The target is a CdvA-like coiled-coil domain-containing protein, or possibly one domain of it.

Target sequence: MVREEYEVIPLDPIRAMEKRIKKLEEMLQERSTASEYIELVKTNQQVVGDLIRMNTGIIDKLNNLTTALEGLIKRIDEFSSKFEVEIEVGGGESKRVKELEEENRRLKEAQEELLDKISKLEKRLNALLISRVPVRKVAQPTQATQVTIPR

Starting binder sequence: DNLDALIETQKRRIATLKKAEELLKKVEKLSDFLEKKLKKEKKKKDKKKIKKFIKFAKKIISAVKILIRILRAIA

Predicted complex (target, then binder):
């Protein structure tokens, strides 16, 4: 059932909208006024849709970072466990020391990549917390030609 | 449709937030464990390695805390 999505306007609000349109017609050719109201509604719906898409993109990136952080935490846990076992055994320092050094090198490489992503996330967080969404262009001139509402 | 997209976005946000909160608890416990092990460690070489892991874990804690702040602020 997708009929309602094509005719977006719910039935009760459609009746209310018709009353509002009729009042505007009584004010004699306020075509530009009615057109401005319709375009304001369209612009608000577009802004809401854009904000939702921005949030989805941000959340997807945050989810990817969460997965990467989980992987790094797991590597630290694994390395810590291996480090504890190697210390407890206390022997064979040549081969086991080399294995620990190789794992430490891999962890350093992953750390550098994650720290870069963390730095970028911190910049985005500061921008999000400080930034204000500019919504200055509220009244947009539009050219409405005989349209049923909303477009 | 905007409503369906909003609902899906909020579901993803909540799932990611719960995961991040789990990760924070995990890495805080790991950091505490490593700090206790540092106090008991006698060898200089091993102390230096443990300190590097503690520093790395603390950077991860900071990153996860920022992640949680963002996820909560979007609500």
């Amino acid at each position: 059932m997708v009929r309602e999505e094509y005719e977006v306007i719910p039935l009760d609000p459609i009746r209310a909208m018709e009353k509002r349109i009729k009042k505007l017609e009584e004010m004699l050719q306020e075509r530009s006024t009615a057109s401005e109201y319709i375009e304001l509604v369209k612009t608000n719906q577009q802004v809401v849709g854009d904000l939702i898409r921005m949030n989805t993109g941000i959340i997807d990136k945050l989810n990817n970072l969460t997965t990467a952080l989980e992987g790094l935490i797991k590597r630290i846990d694994e390395f810590s466990s291996k480090f504890e076992v190697e210390i407890e055994v206390g022997g064979g320092e040549s081969k086991r020391v080399k294995e620990l050094e190789e794992e430490n090198r891999r962890l350093k490489e992953a750390q550098e990549e994650l720290l870069d992503k963390i730095s970028k996330l911190e910049k985005r967080l500061n921008a999000l917390l400080i930034s204000r969404v500019p919504v200055r262009k509220v009244a947009q001139p539009t050219q409405a030609t005989q349209v049923t509402i909303p477009r | 449709d905007n409503l369906d997209a909003l609902i899906e976005t909020q579901k993803r946000r909540i799932a990611t937030l719960k995961k991040a909160e789990e990760l924070l608890k995990k890495v805080e416990k790991l950091s505490d464990f490593l700090e206790k092990k540092l106090k008991k460690e006698k060898k200089k070489k091993d102390k230096k390695k443990i300190k590097k892991f503690i520093k790395f874990a603390k950077k991860i804690i900071s990153a996860v805390k920022i992640l949680i702040r963002i996820l909560r602020a979007i609500a």

All structures and outcomes below were predicted by computer, and none has been tested experimentally.

## Design 1: L6H + I70M

With L6H + I70M, predicted binding was improved. On the binder's first helix, H6 lay against target I52, as leucine had. On the second helix, I70 had packed against target L62, and the longer, flexible methionine also reached L121, E122 and L125. Binder F56 and K59 gained contacts with target Q111. The wider hydrophobic reach of M70 is a plausible cause, though neither mutation was tested alone. This became the parent sequence.

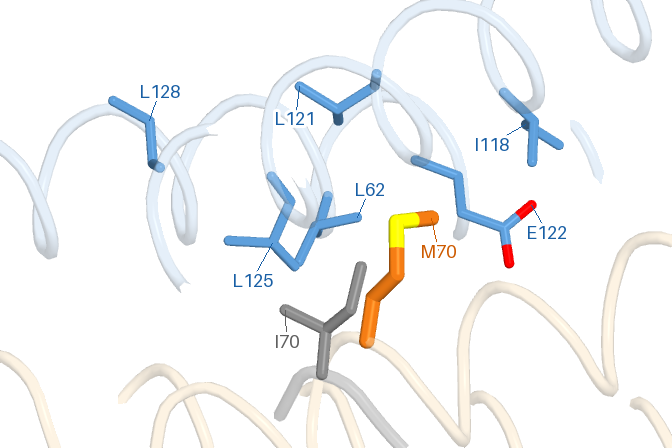
I70M with target L62, L121, E122 and L125, showing the old side chain in gray, the new one in orange and target residues in blue. In every panel, a dashed line is a polar contact in that particular model; the text counts only contacts that most of the models share.

## Design 2: I66A

I66A left predicted binding unchanged. The second-helix isoleucine had rested against target I118 and E122, which alanine only grazed, so that packing seems to have contributed little. The parent sequence kept I66.

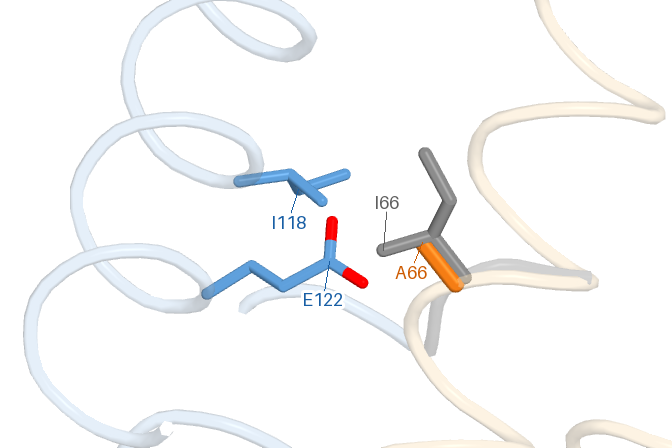
I66A with target I118 and E122.

## Design 3: A5E

Computed binding stayed about level with A5E. Alanine, early in the first helix, had hardly reached target I52. Glutamate packed against it and formed a salt bridge with target R53, while binder F53 lost contact with target F83. An exposed salt bridge competes with water and may add little. The mutation was not kept.

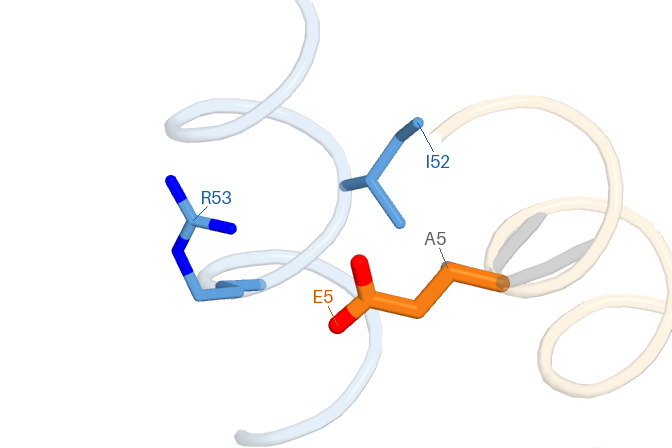
A5E with target I52 and R53.

## Design 4: F56E + M70G + I74L

Computed binding went down sharply with F56E + M70G + I74L. All three lie in the second helix. F56 had packed against target L107 and K108 and made a backbone hydrogen bond to Q111, whereas glutamate held no stable contact. Glycine gave up methionine's packing and only brushed target L62. L74 retained target I58 but lost I59 and L125, and the binder shifted. Stripping away hydrophobic surface probably mattered, and glycine also tends to destabilize helices. The design was discarded.

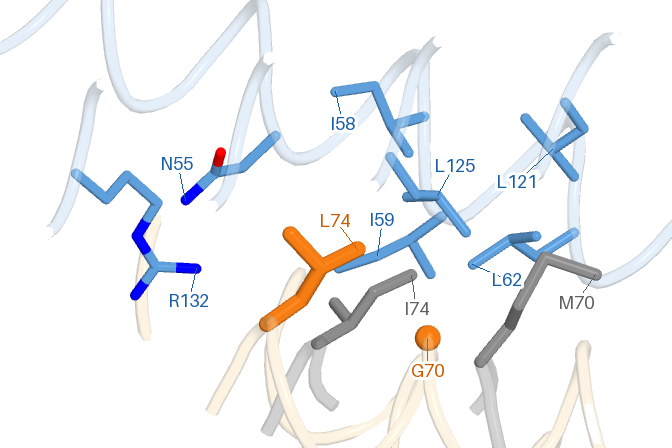
I74L and M70G with target I58, I59, L62, L121 and L125.

## Design 5: R12I

R12I was expected to reduce affinity greatly. The first-helix arginine had formed a salt bridge with target D60. Isoleucine packed against target L62 instead, and the binder moved, with T9 and R13 losing their hold on target T56 and I59. This suggests that the charge pair helped keep the helix in register. R12 was retained.

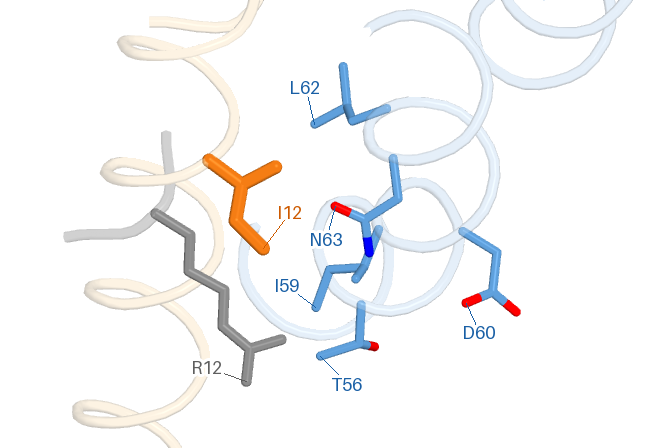
R12I with target T56, I59, D60 and L62.

## Design 6: L30Y

L30Y was expected to enhance affinity. In the parent sequence, this first-helix leucine made only glancing contact with target I76 and D77. Tyrosine packed against target I73 and D77, and a large ring with a polar tip plausibly suits such a mixed surface. Nearby, binder K26 replaced K19 as the salt-bridge partner of target E70. Y30 was carried forward.

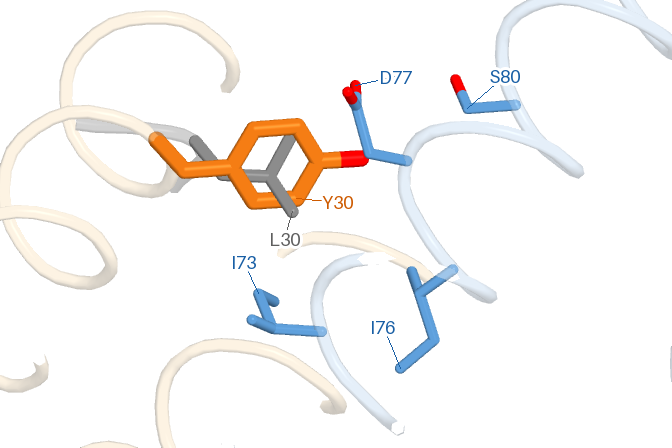
L30Y with target I73, I76 and D77.

## Design 7: K19A + F53Y + L67Y

Predicted binding was severely reduced by K19A + F53Y + L67Y. The binder could not be placed reliably, so the new contacts are unknown. In the parent sequence, K19 had hydrogen-bonded to target T67, F53 had packed against target F79 and S80, and L67 had sat against target L65, T66 and I118. Losing the lysine or crowding the leucine's site could be responsible. None of the mutations was kept.

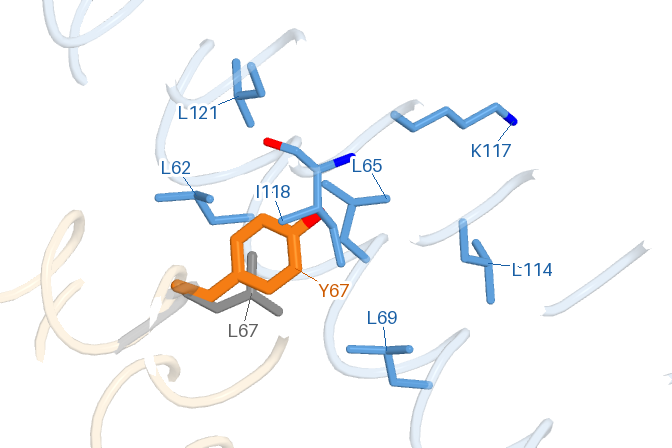
L67Y, laid onto the parent's pose, with target L62, L65, L69 and I118.

## Design 8: D46L

Computed binding went up with D46L. The aspartate, near the start of the second helix, had no lasting target contact, while leucine packed against target F83 and E84. Covering an aromatic ring and removing a negative charge near an acidic patch may both have helped. The gain came even though binder E41 now lay close to the like-charged target E88. This became the parent sequence.

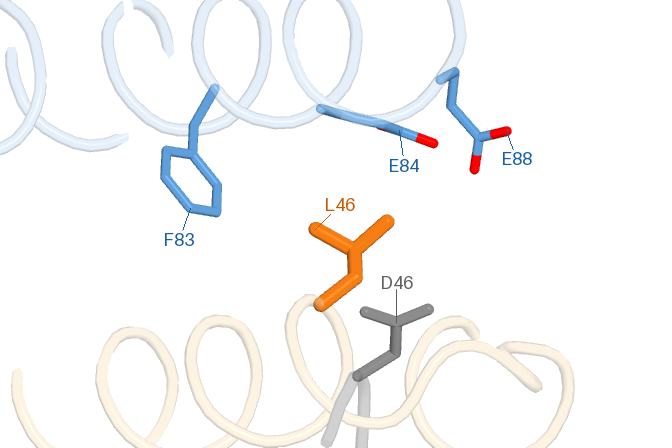
D46L with target F83, E84 and E88.

## Design 9: I74L

On its own, I74L made no appreciable difference to predicted binding. Leucine preserved isoleucine's packing against target I58 and I59 but lost N55 and L125. Either hydrophobic shape apparently served here, making this mutation an unlikely main cause of the drop in design 4. The parent sequence stayed as it was.

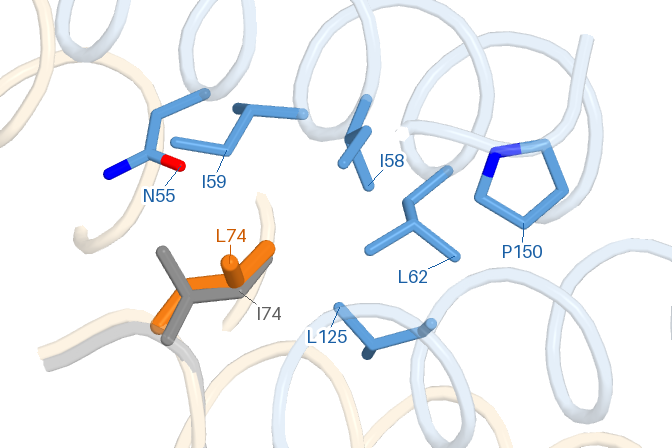
I74L with target N55, I58, I59 and L125.

## Design 10: A75L

A75L caused a large fall in computed binding. The binder's C-terminal alanine had no consistent target contact, and leucine merely skimmed target P10 and N55. Farther away, binder K19 lost its hydrogen bond to target N63, and Y30 its packing against target D77. The local contacts do not explain so large an effect. A75 was retained.

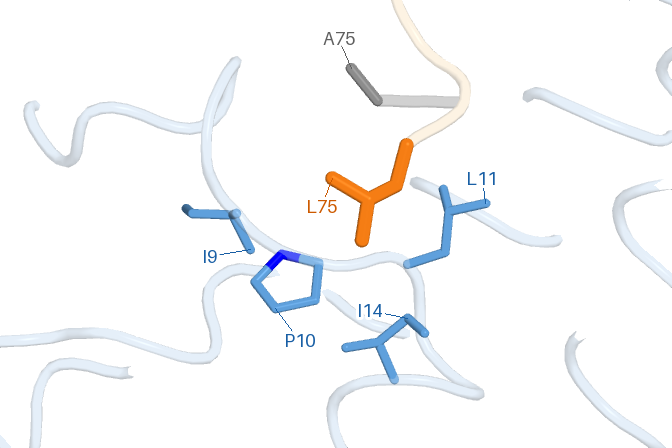
A75L with target I9, P10, L11 and I14.

## Design 11: K37R

Predicted binding was reduced by K37R. Late in the first helix, both lysine and arginine formed a salt bridge with target E84, so the contacts offer no explanation. Conserving a charge did not guarantee the same outcome, and the parent sequence kept lysine.

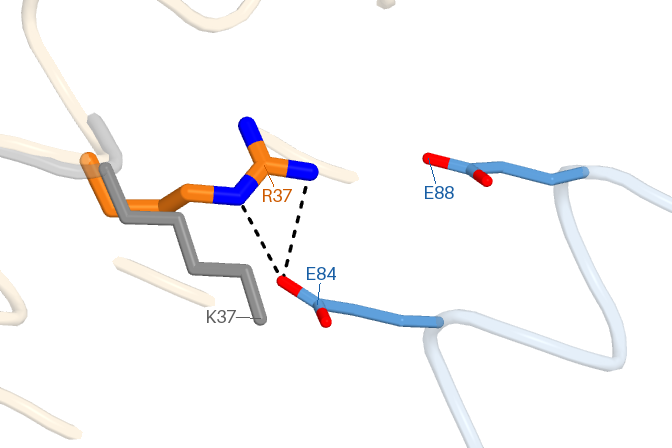
K37R with target E84 and E88.

## Design 12: L3K + A57I + L67N

Together, L3K + A57I + L67N were expected to reduce affinity. Binder position 3 had no regular target contact with either side chain, while I57 gained packing against target I76. N67 touched target L62 and hydrogen-bonded to T66, but lost leucine's contacts with target L65 and I118. A polar amide in this hydrophobic site may have been costly, though it was not tested alone. The design was set aside.

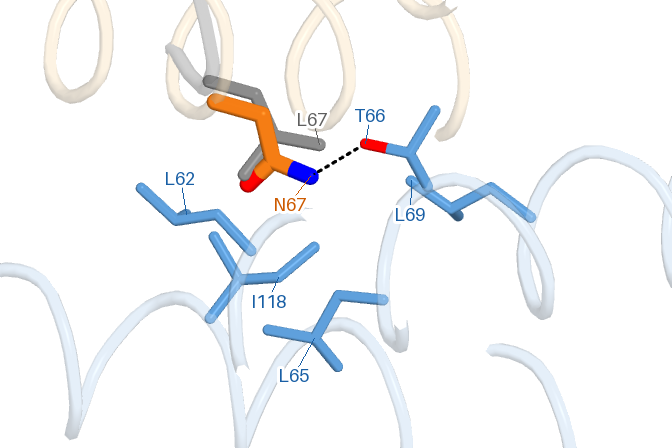
L67N with target L62, L65, T66 and I118.

## Design 13: F56M + K59Q + I74L

The combination F56M + K59Q + I74L improved predicted binding. Methionine preserved phenylalanine's contacts with target I76 and Q111 and added L107. Glutamine stayed against target L115 and hydrogen-bonded to Q111, where lysine had only packed. L74 again lay against target I58 and I59. Since I74L alone had been neutral, the gain probably came from one or both of the other mutations. All three were carried forward.

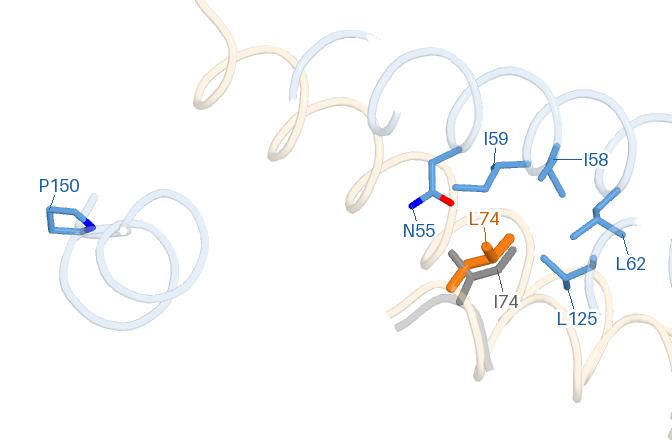
I74L with target N55, I58, I59 and L125.

## Design 14: T9F + V27A

Predicted binding was essentially unchanged after T9F + V27A, both in the first helix. Phenylalanine gave up threonine's hydrogen bond to target T56 but extended its packing to I59. Alanine loosened the contact valine had made with target I73, and binder H6 came away from target I52. Gains and losses may have cancelled. Neither mutation was adopted.

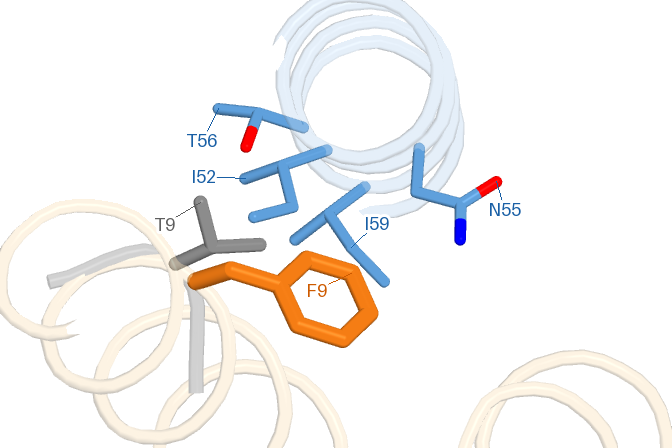
T9F with target I52, N55, T56 and I59.

## Design 15: N2W + K37R

With N2W + K37R, computed binding went down. Tryptophan packed against target Q45, V48 and I52 but lost asparagine's hydrogen bond to the Q45 backbone. R37 formed salt bridges with target E88 as well as E84. Because K37R alone had already lowered predicted binding, the tryptophan need not be to blame. The parent sequence was retained.

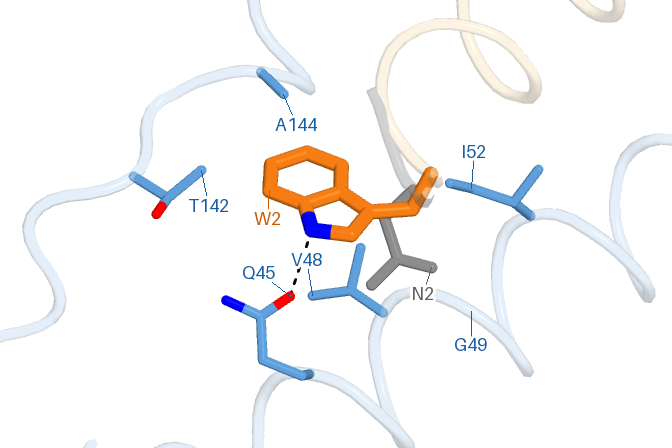
N2W with target Q45, V48 and I52.

## Design 16: K49N + I60F + L67D

A steep loss of affinity was predicted for K49N + I60F + L67D, and no dependable binding arrangement emerged. In the parent's second helix, K49 had packed against target F83 and paired with E101, while I60 had nestled among target L69, L72, I73 and Q111. A lost salt bridge, an oversized ring, or a charge replacing L67 beside target L65 and I118 could each have contributed. The design was dropped.

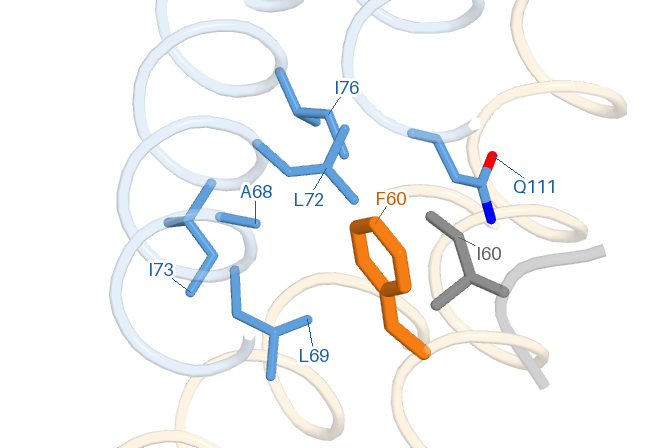
I60F with target L69, L72, I73 and Q111.

## Design 17: T9L + Q10N + F53Y

T9L + Q10N + F53Y left computed binding about where it was. L9 traded the hydrogen bond to target T56 for added packing against I52 and I59, and N10 lost glutamine's faint contact with target N55. Y53 kept phenylalanine's contacts, added target F83 and hydrogen-bonded to N104. These additions brought no net gain, but the tolerance of tyrosine points toward K19A or L67Y as the trouble in design 7. The mutations were not kept.

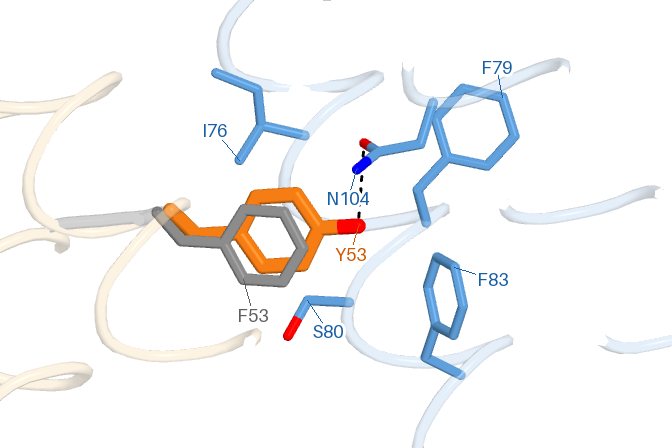
F53Y with target I76, F79, S80, F83 and N104.

## The resulting binder

Design 13 was the best overall, carrying L6H + L30Y + D46L + F56M + K59Q + I70M + I74L. Its interface was modelled with confidence, and its predicted binding was greatly improved over the start.

Final binder sequence: DNLDAHIETQKRRIATLKKAEELLKKVEKYSDFLEKKLKKEKKKKLKKKIKKFIKMAKQIISAVKILIRMLRALA

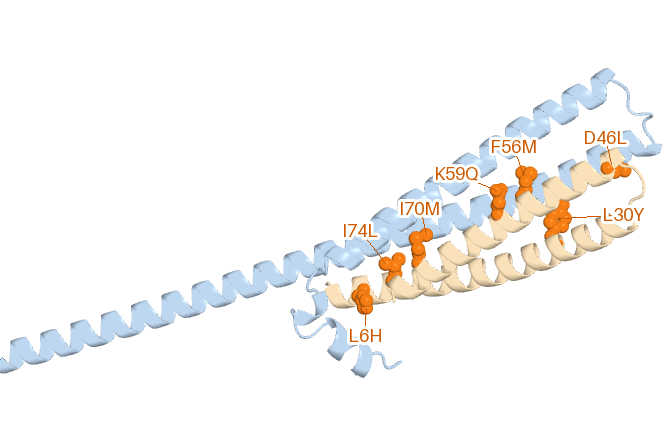
The final complex, with the target in pale blue, the binder in pale orange and side chains that differ from the start as orange spheres.

## What this target wants from a binder

The predictions favor a hydrophobic stripe along the binder's second helix. L46 covers target F83, an aromatic residue at 53 meets target F79, and M56 reaches target I76 and L107. Further along, I60 sits against target L69, L72 and I73, L67 against target L65 and I118, and M70 against target L62, L121 and L125. Leucine or isoleucine serves at binder position 74, and the neighboring target Q111 offers a hydrogen bond to binder Q59. Support for several of these choices comes only from combined mutations.

On the first helix, the predictions favor positive charges facing the target's acidic residues, especially R12 opposite D60 and lysine rather than arginine at 37 opposite E84. They also favor tyrosine at 30, over target I73 and D77. Binder positions 5, 9 and 66 appear more forgiving.

The changes to avoid are a hydrophobic replacement for R12 and a bulky leucine at the C-terminus. Designs with glutamate at binder position 56 and glycine at 70, phenylalanine at 60, or a polar, charged or aromatic residue at 67 also had lower predicted binding, although these mutations were never tested singly.